Engineer: A tyrosine in a surface loop stands out at this site, where a nanobody meets a DUF952 domain-containing protein from the Microgenomates group.

The target sequence, possibly a single domain, is: MKVFHLVRKDDWEKRKDLEYYAPPSLEREGFIHCSTVGQVLATASRRFSGVTDLLILIVNSDKVPTEIVYEDLRGTGEKHPHIYGPLSREAIEKVIAFLCDKDGEFTSLPIELDKYD

The starting nanobody is: QVQLQESGGGLVQPGGSLRLSCAASGFTRGIHEFGWFRQAPGKEREFVAASHKFLRITNYADSVKGRFTISTDNAKNTVYLQMNSLNSGDTAVYYCAAGYFTLVIRVRPEEYKYWGQGTQVTVSS

Predicted starting complex, target first:
């Protein structure tokens, strides 16, 4: 099972060489924000509109030893995967670029994600 | 929006033992760190012990090493402090603290976001 994490390139570059990936949300909120493949476009457009250096981390949930919970903490009507711990380098299967269009909208997934449901 | 409630304090003779408990409630799923601190009258709150669930490490203040043991029951979201060989220098209000994940174990009070109300421990003959 794969889940997908959106991060800006600069934020990833600061953390890519550490033993564990632990974004600020982990300390601040207690979990890492993730998406299913079907949620990636809407999440990127909602949270990262106009961002030209966005990355997608493909996370292998089988290599995450902490809990992954599909939940809707803010009552939006949609559950998102939350990872309640840091990610080892092994859990991060791949890092791919995610480009917006000229209007800053994310309208199609990178072709690398076509093999995920 | 984590709530912490300490219990188990009381009056004990020198050389005695007490076991403190701290139950966490609310949004506890992301809690990976618990700490115990204490504050004697007229003194600043000081570090006693901490436990990091993910890293599986503990840390103790030098003044309590070998006498105090921190432990956790993850199913109950409860942290304990077993205090043995108590002396008058251990008299204080003991506070439980909790935090989400960091890459290092926290030993300073300002590094913890969530605190209990405290429980009094008094060591007197």
């Amino acid at each position: 099972m794969k889940v997908f994490h959106l991060v800006r390139k600069d934020d990833w570059e600061k953390r890519k060489d550490l033993e564990y990936y632990a974004p600020p949300s982990l300390e601040r909120e207690g979990f890492i924000h993730c998406s299913t493949v079907g949620q990636v476009l809407a999440t990127a457009s909602r949270r990262f509109s106009g961002v030209t250096d966005l990355l997608i981390l493909i996370v292998n949930s089988d290599k995450v030893p902490t809990e992954i919970v599909y939940e809707d903490l803010r009552g939006t009507g949609e559950k998102h995967p939350h990872i309640y711990g840091p990610l080892s380098r092994e859990a991060i299967e791949k890092v791919i670029a995610f480009l917006c269009d000229k209007d800053g909208e994310f309208t199609s997934l990178p072709i690398e994600l076509d093999k995920y449901d | 929006q984590v709530q912490l409630q300490e219990s188990g304090g009381g009056l004990v003779q020198p050389g005695g033992s007490l076991r403190l408990s701290c139950a966490a409630s609310g949004f506890t799923r992301g809690i990976h760190e618990f700490g115990w601190f204490r504050q004697a009258p007229g003194k600043e709150r000081e570090f006693v012990a901490a436990s990091h669930k993910f890293l599986r490490i503990t840390n103790y203040a030098d003044s309590v090493k070998g006498r105090f043991t921190i432990s956790t029951d993850n199913a109950k979201n409860t942290v304990y402090l077993q205090m043995n060989s108590l002396n008058s220098g251990d008299t204080a209000v003991y506070y439980c603290a909790a935090g989400y994940f960091t890459l290092v174990i926290r030993v300073r009070p300002e590094e913890y976001k969530y605190w209990g109300q405290g429980t009094q421990v008094t060591v007197s003959s």

What holds them together?

Analyst: Every structure and binding effect here is predicted by computation, not measured. Numbering runs sequentially along each chain. That tyrosine is target Tyr84, contacted by CDR1 residues Phe27, Arg29 and His32. In CDR2, Phe54 meets target Tyr20, Thr66 and Pro86. CDR3 covers target Ala22 and the short helix from Leu26 to Glu29.

Engineer: What does Tyr100→Ser in the binder's CDR3 do?

Analyst: Predicted affinity is far lower. Tyr100 lies along target Glu27, Arg28, Glu29 and Gly30, and with serine the model finds no reliable pose. A broad ring can cover backbone and the stems of charged side chains, which serine is probably too small to do.

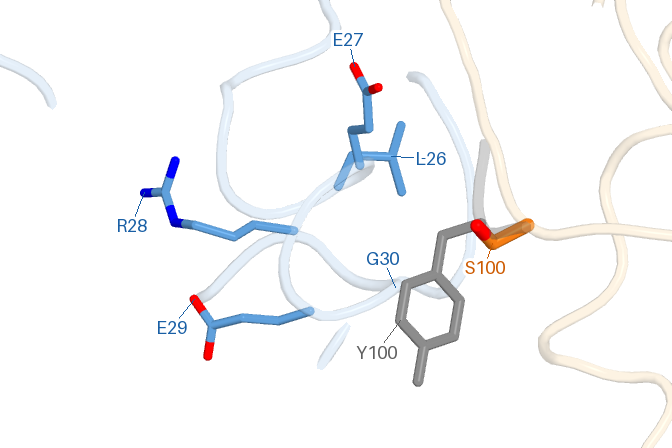
Tyr100→Ser beside target Leu26 to Gly30, with the old side chain gray, the new one orange and target residues blue. These views use one predicted model apiece and draw its polar contacts as dashes; the text follows the consensus of the predictions, so the two can differ.

Engineer: And Phe27→Asp + Gly30→Ile + Leu103→Val, across CDR1 and CDR3?

Analyst: That design is much less likely to bind, by the model. Asp27 gives up phenylalanine's contacts with target Leu73 and Tyr84, and Val103 no longer reaches target Ala22. Ile30 presses against the target's Gly30 and Tyr84, which glycine only grazes. Binder Arg29 also loses its salt bridge to Glu67, and Thr102 its contact with Glu27. No single edit can be assigned the blame.

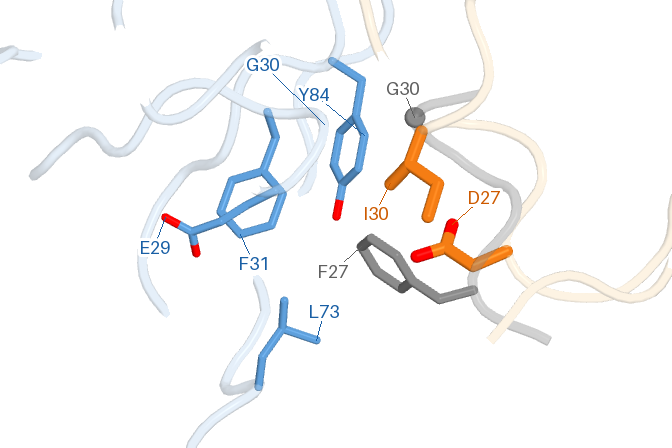
Gly30→Ile + Phe27→Asp, with target Glu29, Gly30, Phe31, Leu73 and Tyr84.

Engineer: What about Arg56→Gly in CDR2?

Analyst: Predicted affinity is higher, and this becomes the baseline. Neither residue holds a stable contact with the target, so contacts don't explain the gain. Glycine might let the loop settle differently.

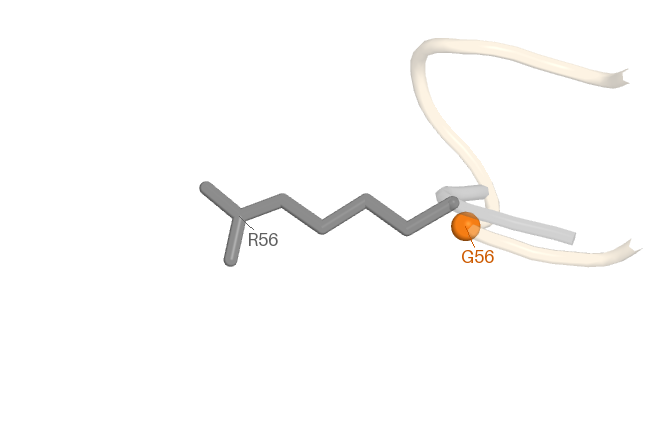
Arg56→Gly, with no target residue near enough to draw.

Engineer: How does Thr102→Gly in CDR3 compare?

Analyst: Predicted affinity is about level, so the baseline keeps threonine. Thr102 rests against target Glu27, while glycine only brushes it, suggesting that this contact contributes little.

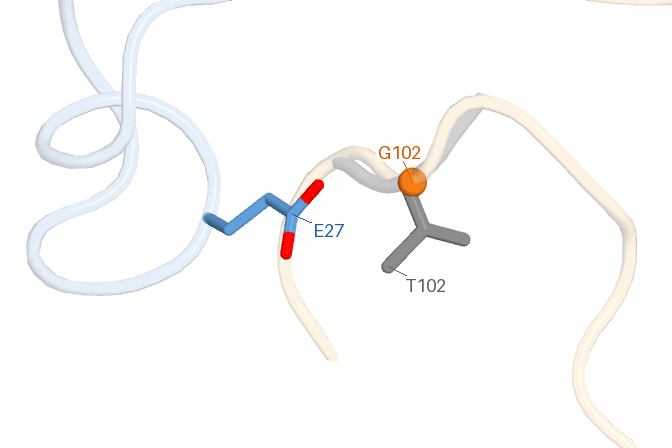
Thr102→Gly beside target Glu27.

Engineer: What happens with Gly30→Gln in CDR1?

Analyst: The model makes binding far less likely. Glutamine goes beyond glycine's light touch, contacting the target's Gly30 and hydrogen bonding to the Glu29 backbone. But binder Thr102 loses target Glu27, and binder Lys113 loses its hydrogen bond to the target's Arg28 backbone. I infer that making room for the side chain disturbs the fit elsewhere.

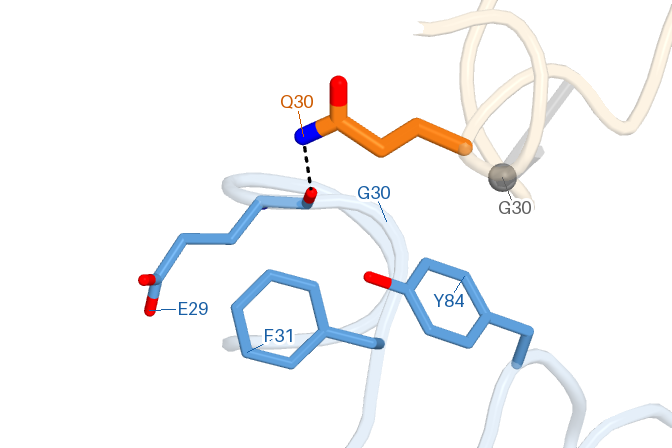
Gly30→Gln with target Glu29, Gly30, Phe31 and Tyr84.

Engineer: And Tyr100→Phe?

Analyst: Predicted affinity is essentially unchanged, and the baseline stands. Phenylalanine covers the same target stretch, Glu27 to Gly30, so the ring seems to do the work without the hydroxyl.

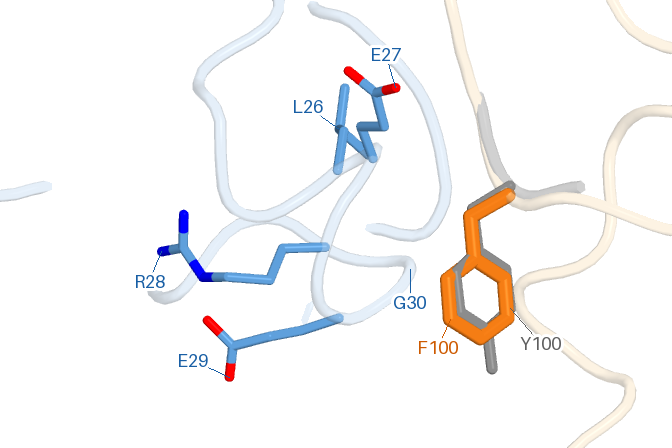
Tyr100→Phe beside target Leu26 to Gly30.

Engineer: What comes of Arg29→Ser + Tyr100→His + Leu103→Pro?

Analyst: Predicted affinity is much lower. Binder Arg29 forms salt bridges with target Glu67 and Glu71 and contacts Val69 and Tyr84. Serine keeps only Tyr84 and a hydrogen bond to Glu67. His100 hydrogen bonds to the target backbone at Glu27 and Gly30 but leaves Arg28, and Pro103 loses target Ala22. The new hydrogen bonds apparently fail to repay the lost charge pairing and coverage, though the edits can't be separated.

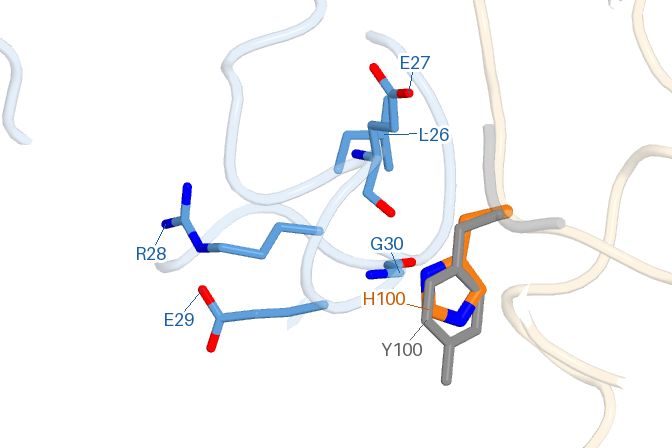
Tyr100→His beside target Leu26 to Gly30.

Engineer: How does Leu103→Tyr in CDR3 fare?

Analyst: It is more likely to bind, by the model, and joins Gly56 in the baseline. Leucine reaches only target Ala22. Tyrosine spreads across Leu18, Tyr20 and Ala22, and hydrogen bonds to the backbone of Tyr20 and Ala22. This target loop offers both nonpolar surface and accessible backbone, which plausibly suits a large ring with a polar tip.

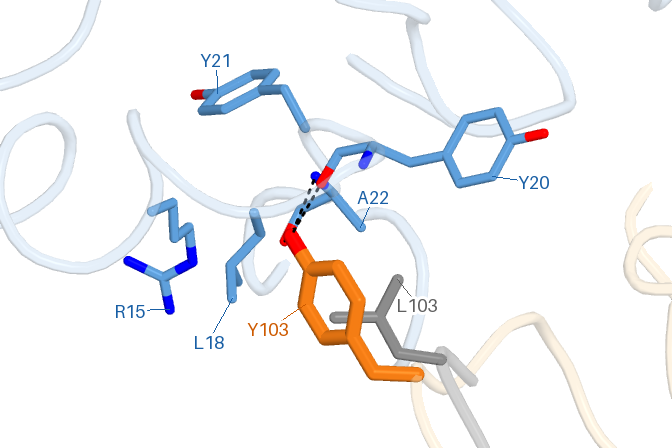
Leu103→Tyr with target Arg15, Leu18, Tyr20, Tyr21 and Ala22.

Engineer: And Leu55→Phe + Tyr100→Phe + Glu111→Gln, in CDR2 and CDR3?

Analyst: Predicted affinity rises, and all three edits enter the baseline. Phe55 sits against target Tyr20, which leucine scarcely reaches. Phe100 keeps tyrosine's contacts, and position 111 has no lasting contact either way. Binder Phe27 loses target Leu73. Ring contact with Tyr20 is a plausible cause, since Tyr100→Phe alone is neutral on an earlier baseline, but removing the charge at 111 could also matter.

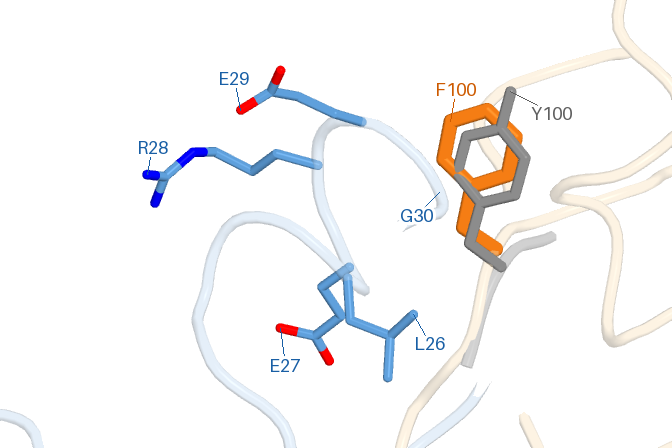
Tyr100→Phe with target Leu26, Glu27, Arg28, Glu29 and Gly30.

Engineer: What does Val107→Thr in CDR3 do?

Analyst: The design is about as likely to bind, by the model, and valine stays. The two side chains are similar in shape, and neither engages the target consistently.

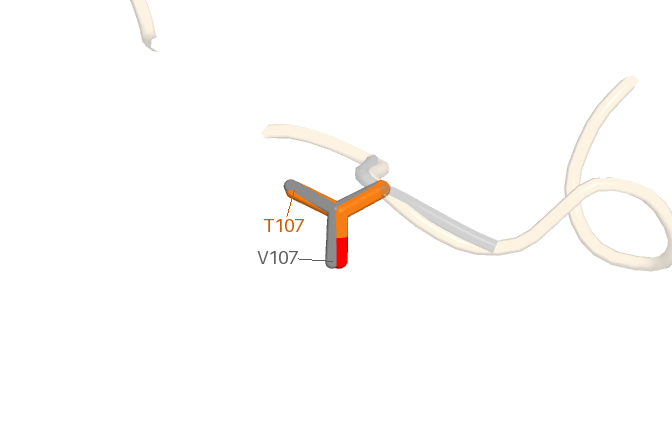
Val107→Thr, with no target residue within drawing range.

Engineer: And Ile57→Thr in CDR2?

Analyst: Predicted affinity hardly moves, so the baseline keeps isoleucine. Neither residue makes a persistent target contact, which may be why a smaller, more polar one is tolerated.

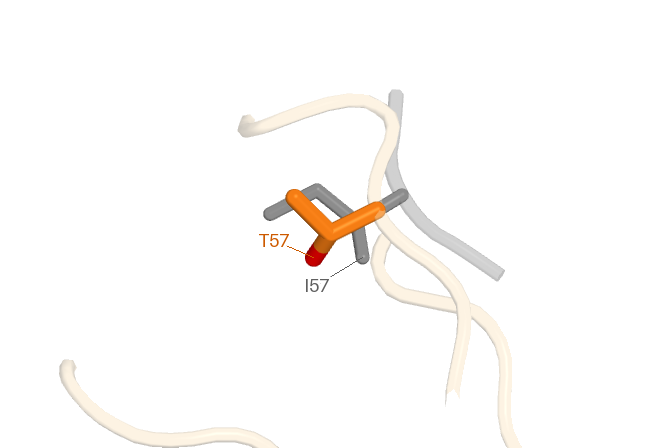
Ile57→Thr, with no target residue close enough to show.

Engineer: What about Gly99→Ala in CDR3?

Analyst: Predicted affinity is lower. Neither residue is in regular contact with the target, yet binder Tyr103 loses its hydrogen bond to the Ala22 backbone. The added methyl may alter the shape of CDR3.

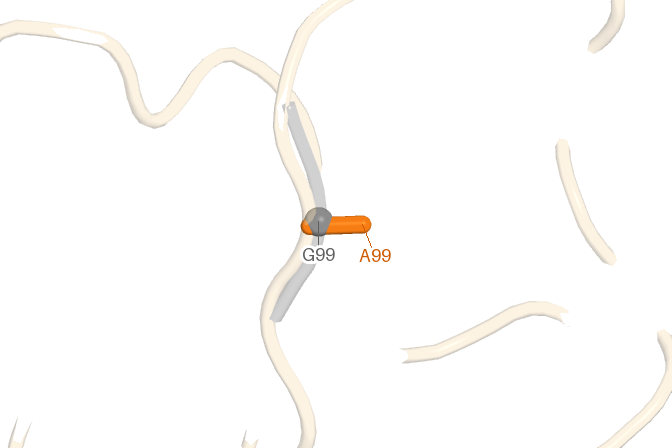
Gly99→Ala, with no target residue near enough to appear.

Engineer: How does Phe27→Trp in CDR1 compare?

Analyst: It is less likely to bind, by the model. Both rings contact target Phe31 and Tyr84, so the extra bulk finds no new partner, while binder Tyr103 again loses its bond to the Ala22 backbone. The larger ring may shift how the nanobody sits.

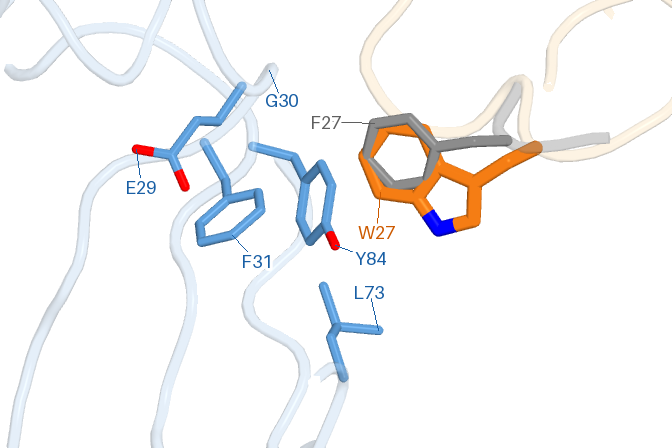
Phe27→Trp with target Glu29, Gly30, Phe31, Leu73 and Tyr84.

Engineer: What happens with Gly30→Asp?

Analyst: Predicted affinity falls sharply. Where the binder's glycine skims target Gly30 and Tyr84, aspartate leaves no trustworthy pose. Crowding is a likely cause, perhaps worsened by a negative charge near target Glu29.

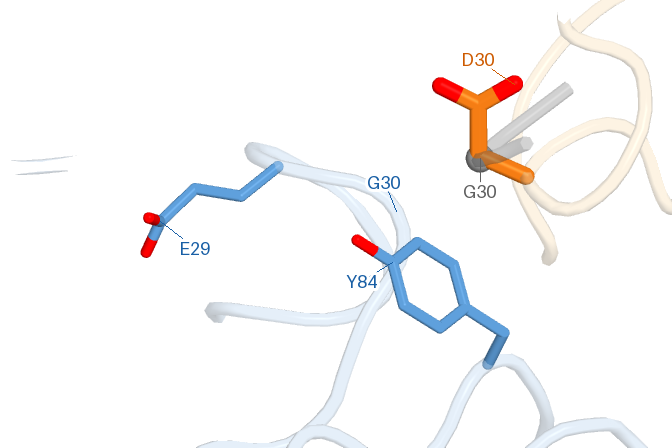
Gly30→Asp with target Glu29, Gly30 and Tyr84.

Engineer: And Gly30→Ser?

Analyst: Predicted affinity is lower, though by less than with aspartate. Serine makes fuller contact with target Gly30 and Tyr84, but binder Lys113 loses its bond to the Arg28 backbone, as with glutamine. Every replacement tried here is in a poorer design, which suggests too little room for a side chain, or a backbone shape that needs glycine.

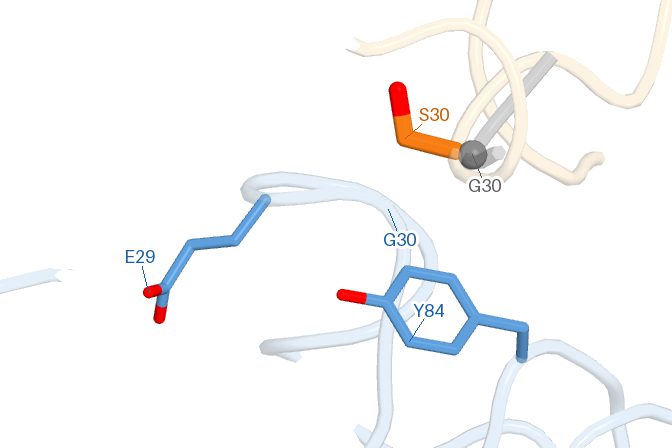
Gly30→Ser with target Glu29, Gly30 and Tyr84.

Engineer: What about Phe55→His + Phe100→Leu + Tyr103→Gly?

Analyst: By the model, that design is far less likely to bind. No dependable pose emerges. In the baseline, Phe55 meets target Tyr20, Phe100 covers Glu27 to Gly30, and Tyr103 spans Leu18, Tyr20 and Ala22. Shrinking all three probably removes too much aromatic surface, but their shares are unknown.

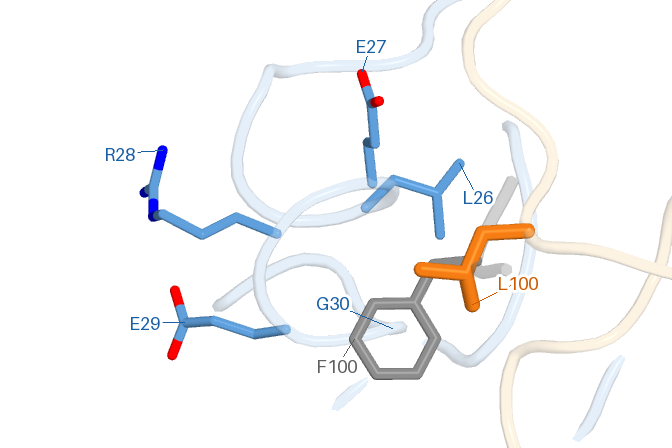
Phe100→Leu beside target Leu26 to Gly30.

Engineer: Which design comes out best overall?

Analyst: The one carrying Leu55→Phe + Arg56→Gly + Tyr100→Phe + Leu103→Tyr + Glu111→Gln. Its predicted affinity is far higher than the starting nanobody's, and its interface is modelled with confidence.

Its sequence is: QVQLQESGGGLVQPGGSLRLSCAASGFTRGIHEFGWFRQAPGKEREFVAASHKFFGITNYADSVKGRFTISTDNAKNTVYLQMNSLNSGDTAVYYCAAGFFTYVIRVRPEQYKYWGQGTQVTVSS

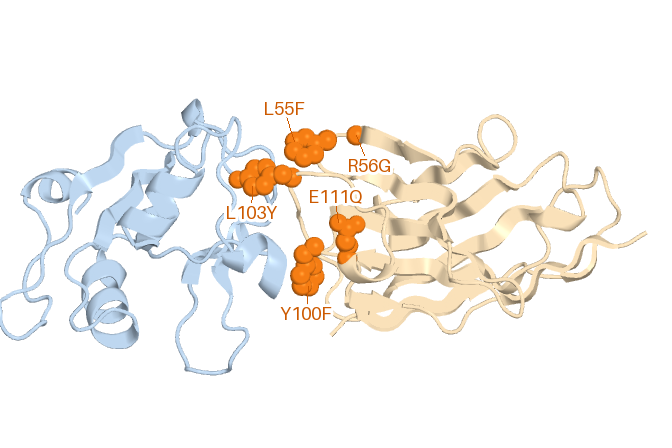
The whole final complex, with the target pale blue, the binder pale orange and side chains that differ from the start as orange spheres.

Engineer: So what does this target want from a binder?

Analyst: The predictions favor aromatic side chains spread over its loops and short helix. Binder position 100 takes phenylalanine or tyrosine over target Glu27 to Gly30, and 103 favors tyrosine, for surface contact and backbone hydrogen bonds around Tyr20 and Ala22. Position 27 prefers phenylalanine to tryptophan beside target Phe31 and Tyr84.

The best design also has Phe55 against target Tyr20 and Arg29 paired with Glu67 and Glu71, though neither is tested alone. Binder His32, Phe54, Phe101 and Lys113 contribute contacts but are never varied.

The predictions also favor glycine at binder positions 30, 56 and 99, while 57, 102 and 107 tolerate the edits tried. They argue against a side chain at 30, stripping away the interface rings, and accepting a new local contact at the cost of established ones elsewhere.